A phenylalanine sits on a loop of TsaE, and the starting binder gathers several side chains around its ring. The target is this tRNA threonylcarbamoyladenosine biosynthesis protein from Actinomycetota, and the design is a 64-residue minibinder.

Target sequence: MNIKISTSNSAETKALGAKLGKLLKAGDCVLLDGELGAGKTTFTQGIASALKIKGDVTSPTFVIAREHKSLSSGPDLVHVDAYRLNTLAEISHLDLVTNIEKAILVVEWGKGLVNDLVAEPIHIKIDHDLNNEFKRDFDISASDSIIKALS

Starting binder: MIIPPGAPIVGMIKDEDAPDELWEEIDRFKKENPDPDSPEVIEKIVEIFKKYMPNKPKVYYMPQ

This is the structural model for those sequences.
């Protein structure tokens, strides 16, 4: 099921991320697609806030993956930059598989890599609005219960 | 962001294995060196990780 949601600024983008984060359970995977600067990291910071992640969440630029600890009893966050990965086998070599069932996995650029790993990943495409540089358009594909909760 | 063939890349880092000083130095280095695709910048990043985490991280090299 799909929904389209627009945000007008980074605070709204972070709030949308937090709204989704409150709905996530251990083992869930969020796949973020969008151009550089589209808001993938800002959205992830929203998710991290909802998970009560310790510290700041920034792009994992120089690492393939970073595991962030939750300050709550809830799941940790594994934040992956899959731009540099070619296959699921490379992900398995990084011990990501051993943590995926106990954490929330957020994958930037991971279209095509995580479909075999998780049966029903949440797909999010983020686009700039050419007429308003602060507006972001989200196309969210998820379960019916998640889509209804976001509506 | 494109990594040149043969360039190193750091695998997975768990926050419990990484001191806060590592991330502070990485952030300073990124601010001073905004071109992440330079082999010299990438190698220095790997050196910073090894300084704080001598038995980790795993370093991978992009295929030729």

Every structure and effect described here is computed, not measured. Each variant is compared with the parent sequence, meaning the best design so far.

## Lys30 to Met

Versus the parent sequence, the Lys30 to Met variant is predicted to be about as good a binder. Both side chains reach from the binder's first helix to the target's Phe62, suggesting that this contact needs no charge. Lys30 stays.

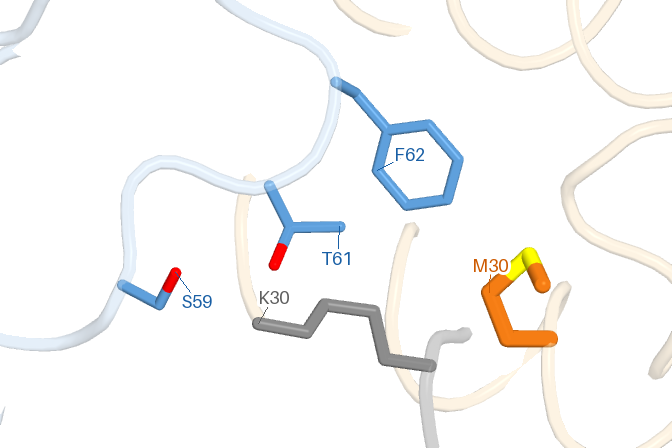
Lys30 to Met, with the old side chain gray, the new one orange, and target Ser59, Thr61 and Phe62 blue. Here and below, any dashes link polar atoms that lie close in one sampled model; the discussion ignores those that don't recur across predictions.

## Ile13 to Phe

With Ile13 to Phe, the binder is expected to bind less tightly. The backbone of this loop residue hydrogen-bonds to target Ala65 and Glu67. The variant has no reliable modelled placement, but a bulky ring may disturb that pairing. Ile13 stays.

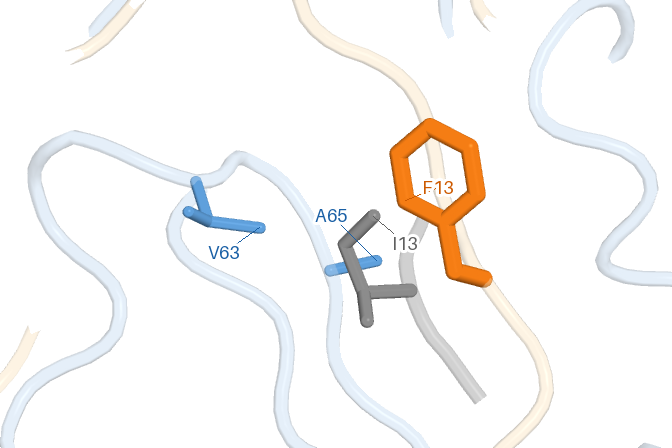
Ile13 to Phe, beside target Val63 and Ala65.

## Ile3 to Leu

The Ile3 to Leu mutation boosts predicted affinity. In the binder's opening loop, leucine still rests against target Arg84 and adds a backbone hydrogen bond to it, perhaps because branching farther from the main chain allows a closer approach.

Elsewhere, binder Met12 and Tyr60 gain contacts with target Asp95, and Tyr60 meets target Ile91, while binder Gly11 loses its backbone bonds to target Ile64 and Ala65. Leu3 is carried forward.

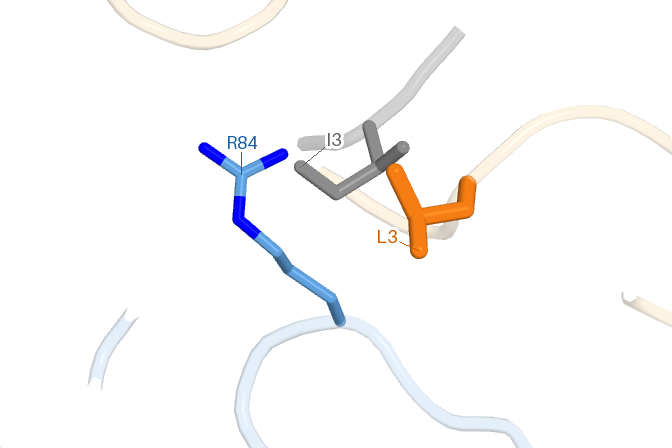
Ile3 to Leu, beside target Arg84.

## Met1 to Trp and Gly11 to Tyr

Next come Met1 to Trp and Gly11 to Tyr. The prediction: reduced binding. Both original loop residues only graze the target, Met1 at Tyr83 and Arg84, and Gly11 around Ile64 and Asp95. The variant cannot be placed confidently, and either large ring could be responsible. Neither is kept.

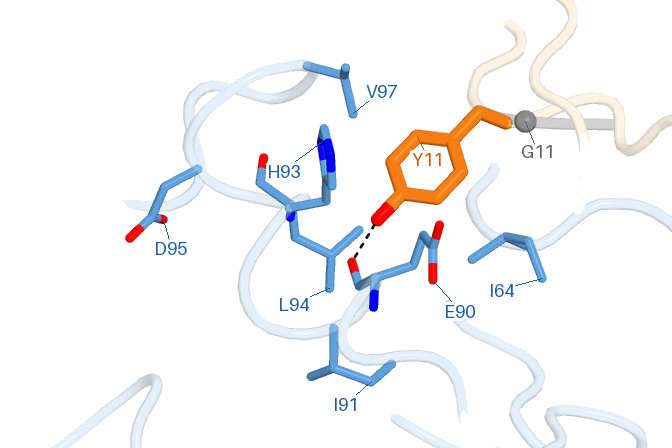
Gly11 to Tyr, with target residues including Ile64, Leu94 and Asp95.

## Pro36 to Val

Against the parent sequence, the Pro36 to Val variant is modelled as a roughly equal binder. Valine, also small and nonpolar, preserves this loop's contact with target Phe62, although binder Met12 loses touch with target Asp95. Pro36 stays.

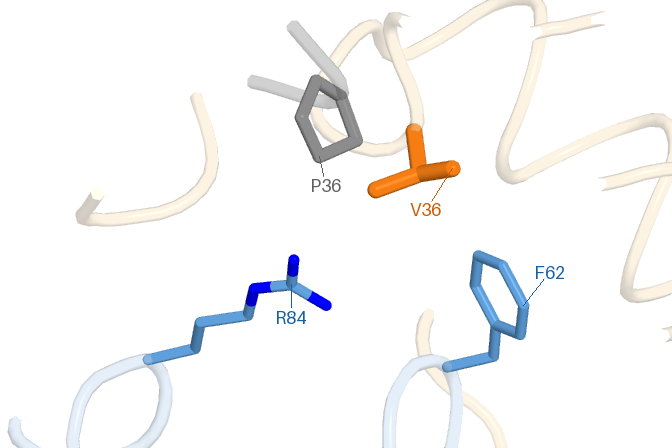
Pro36 to Val, near target Phe62 and Arg84.

## Gly11 to Ile

With Gly11 to Ile, binding is expected to weaken. No dependable pose emerges, but the glycine lies close to target Val63, Ile64, Ala65 and Asp95, where there may be little room for a side chain. That would also fit the earlier tyrosine variant. Gly11 stays.

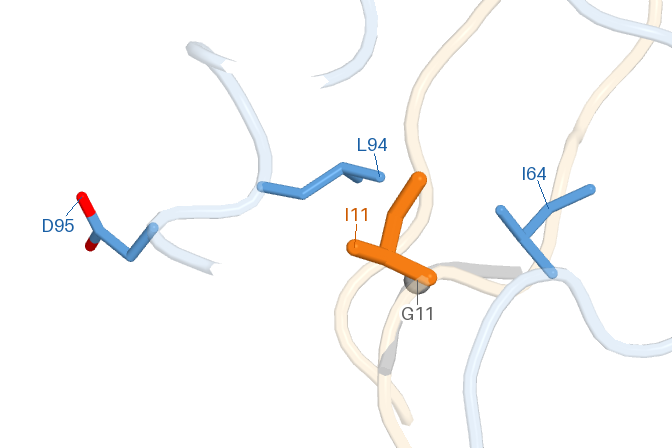
Gly11 to Ile, near target Ile64, Leu94 and Asp95.

## Lys14 to Leu and Pro36 to Val

Together, Lys14 to Leu and Pro36 to Val compromise predicted affinity. In the parent sequence, these loop residues touch target Glu67 and Phe62 respectively; their new contacts are uncertain. Since Val36 alone makes little difference, suspicion falls on Leu14, which removes a positive charge beside the glutamate. The pair is dropped.

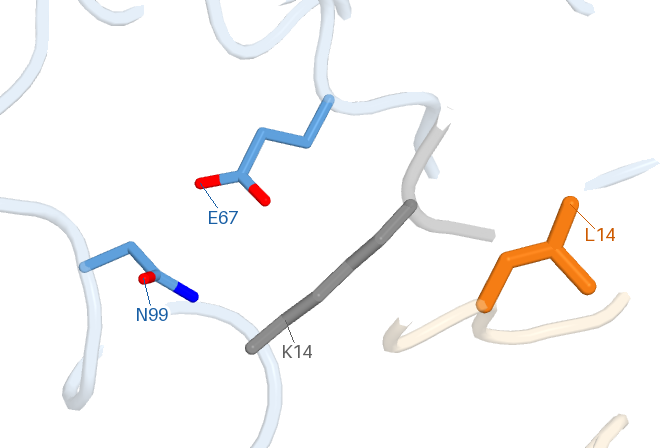
Lys14 to Leu, overlaid on the parent's pose beside target Glu67 and Asn99.

## Asp15 to Val

For Asp15 to Val, the predicted result is a large loss of binding. This loop aspartate forms a salt bridge with target Arg66 and a backbone hydrogen bond with target Glu67. The variant's placement is unresolved, but valine cannot pair with arginine's charge, a likely reason for the drop. Asp15 stays.

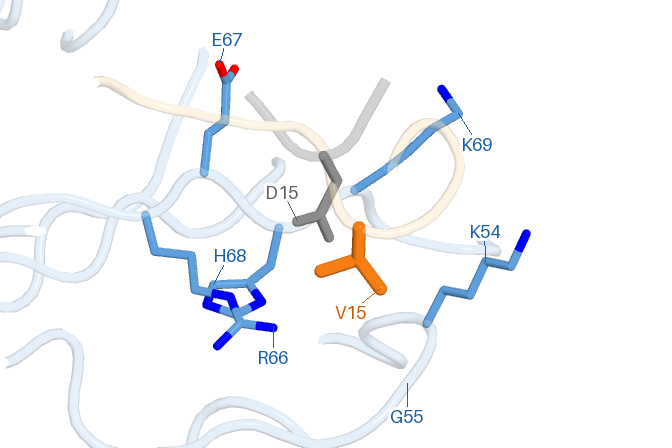
Asp15 to Val, with target residues including Arg66, Glu67 and His68.

## Val10 to Phe and Pro63 to Tyr

Versus the parent sequence, the variant with Val10 to Phe and Pro63 to Tyr is predicted to be the weaker binder. Val10, in the binder's first strand, lies against target Val63 and pairs its backbone with target Ile64. Binder Pro63, in the tail, touches target Ile91. Either ring might crowd its site, but without a trustworthy pose the cause remains open. Neither is kept.

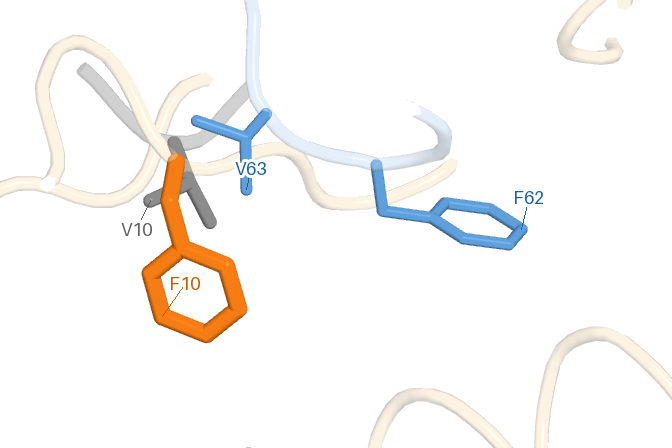
Val10 to Phe, beside target Phe62 and Val63.

## Leu3 to Ile and Lys30 to Leu

With Leu3 to Ile and Lys30 to Leu, the binder is expected to hold less tightly. Its pose is uncertain. Undoing the earlier gain plausibly costs the backbone bond to target Arg84, though replacing the lysine beside target Phe62 may also matter. The parent sequence stands.

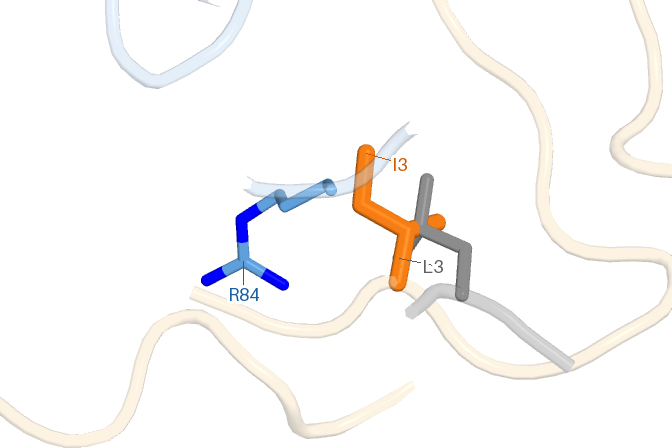
Leu3 to Ile, overlaid on the parent's pose beside target Arg84.

## Met1 to Gln and Ile42 to Arg

The Met1 to Gln and Ile42 to Arg mutations raise predicted affinity. Gln1 settles against target Tyr83, which methionine only brushes. In the second helix, Ile42 has no steady target contact, whereas the longer arginine reaches target Phe62 and hydrogen-bonds to its backbone, despite the like charge of target Arg84 nearby.

Binder Ile9 and Asp37 also gain packing against target Leu85 and Arg84 respectively. The credit cannot be divided, and both mutations are carried forward.

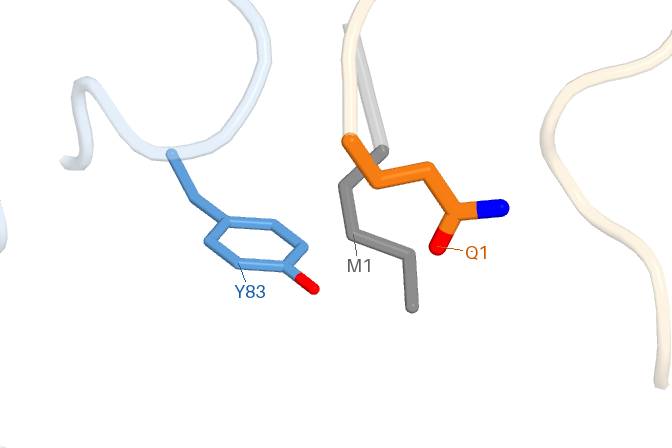
Met1 to Gln, beside target Tyr83.

## Asp15 to Asn and Ile45 to Tyr

Now take Asp15 to Asn with Ile45 to Tyr. The prediction: much weaker binding. There is no reliable pose to inspect. Neutral asparagine would give up the salt bridge to target Arg66, echoing the valine result, but tyrosine in the second helix could also crowd target Phe62. Both are dropped.

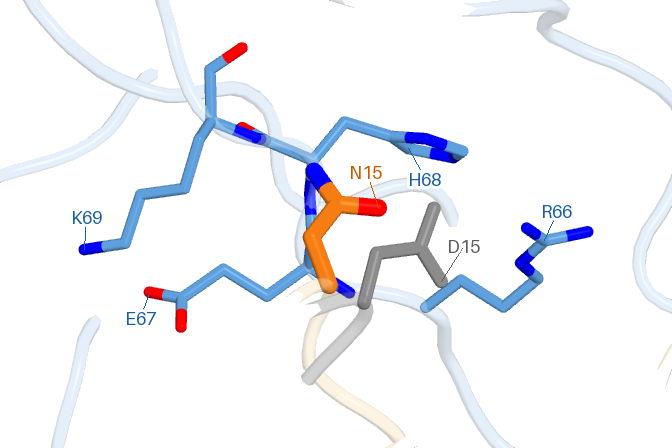
Asp15 to Asn, overlaid on the parent's pose beside target Arg66, Glu67, His68 and Lys69.

## Gln1 to Met and Asp37 to Asn

Compared with the parent sequence, Gln1 to Met plus Asp37 to Asn gives a weaker predicted binder. Met1 keeps contact with target Tyr83 and adds a hydrogen bond through its backbone. At loop position 37, the salt bridge to target Arg84 becomes a hydrogen bond.

Other contacts shift both ways: binder Lys58 gains a salt bridge to target Asp95, while binder Arg42 slips off target Phe62. Losing the charge at 37 is a plausible cause, though it is not isolated. Neither mutation is kept.

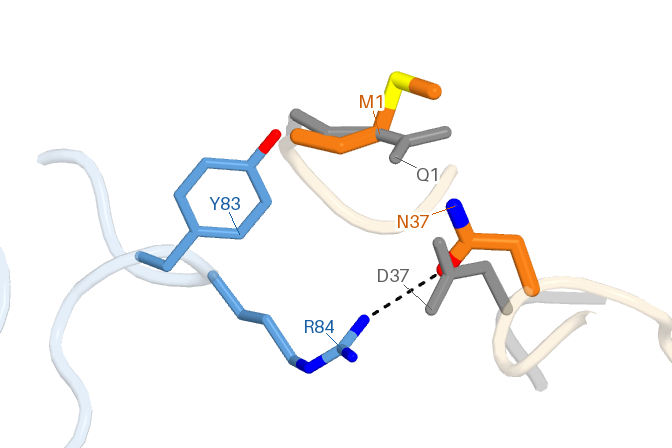
Gln1 to Met and Asp37 to Asn, beside target Tyr83 and Arg84.

## Ile45 to Ala

With Ile45 to Ala, the binder is expected to bind far more tightly. Alanine still touches target Phe62, and binder Phe29 now joins it. New hydrogen bonds link binder Lys30 to the backbone of target Ser59, and binder Lys14 to target Asn99, although binder Asp37 and Tyr60 lose some packing.

The smaller side chain probably lets the target's ring sit deeper between the helices, which also fits the poor showing of the Tyr45 variant. Ala45 is carried forward.

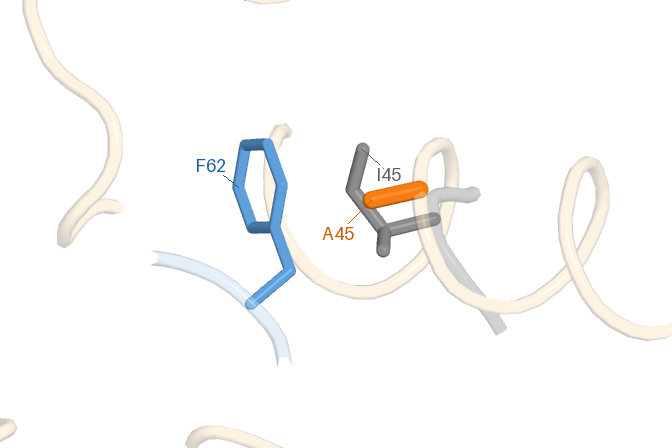
Ile45 to Ala, beside target Phe62.

## Ile2 to Phe

The Ile2 to Phe mutation leaves predicted affinity about the same. This loop isoleucine only skims the target, while phenylalanine leans on target Asn86. Binder Lys14 and Tyr60 lose their hydrogen bonds to target Asn99 and Asp95, perhaps cancelling the gain. Ile2 stays.

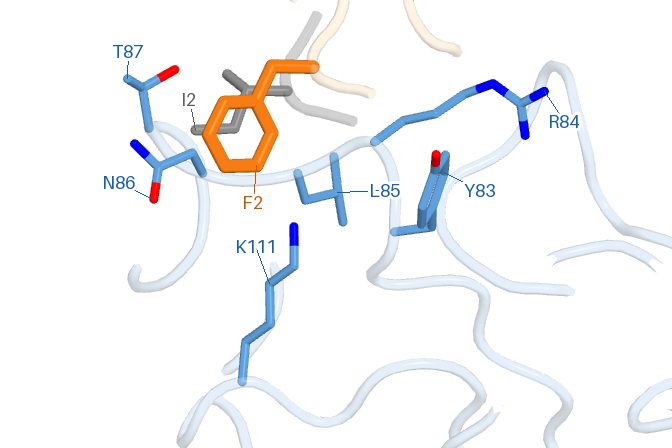
Ile2 to Phe, with target residues including Tyr83, Arg84 and Asn86.

## Arg42 to Tyr

For Arg42 to Tyr, the predicted call is reduced binding. Tyrosine keeps contact with target Phe62 and removes the like charge near target Arg84, but loses arginine's hydrogen bond, which in the parent sequence now goes to the backbone of target Thr61. Binder Ile13, Ile26 and Pro36 also lose packing, while Gln1 and Ile9 gain contacts. Arginine's bond may help seat the target loop, and Arg42 stays.

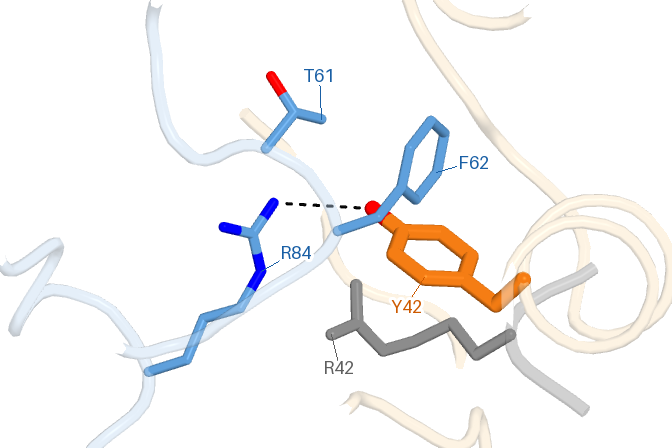
Arg42 to Tyr, beside target Thr61, Phe62 and Arg84.

## What TsaE wants from a binder

The best design carries Met1 to Gln, Ile3 to Leu, Ile42 to Arg and Ile45 to Ala, and is predicted to bind far better than the start.

Its sequence: QILPPGAPIVGMIKDEDAPDELWEEIDRFKKENPDPDSPEVREKAVEIFKKYMPNKPKVYYMPQ

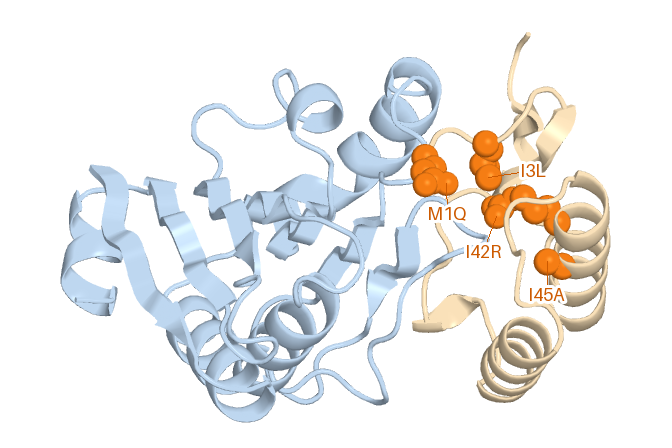
The final complex, with the target pale blue, the binder pale orange, and side chains that differ from the start as orange spheres.

The predictions favor a roomy, mostly nonpolar pocket for target Phe62, lined by binder Ile26, Phe29, Val41 and Phe49, with a small residue at 45. At its rim, position 42 does better with arginine, which bonds to the target backbone, while methionine at 30 and valine at 36 are tolerated in earlier parents.

They also favor backbone pairing along target residues 62 to 67, through binder Val10, Ile13 and Asp15, and with target Tyr83 and Arg84, through binder Gln1 and Leu3. Acidic side chains suit the target's arginines: clearly Asp15 for Arg66, and more tentatively Asp37 for Arg84. Lysine appears preferable at binder position 14.

The changes to avoid, by these predictions, are removing the charge at binder position 15 and adding bulk at 11 or 13, and possibly at 10 or 45.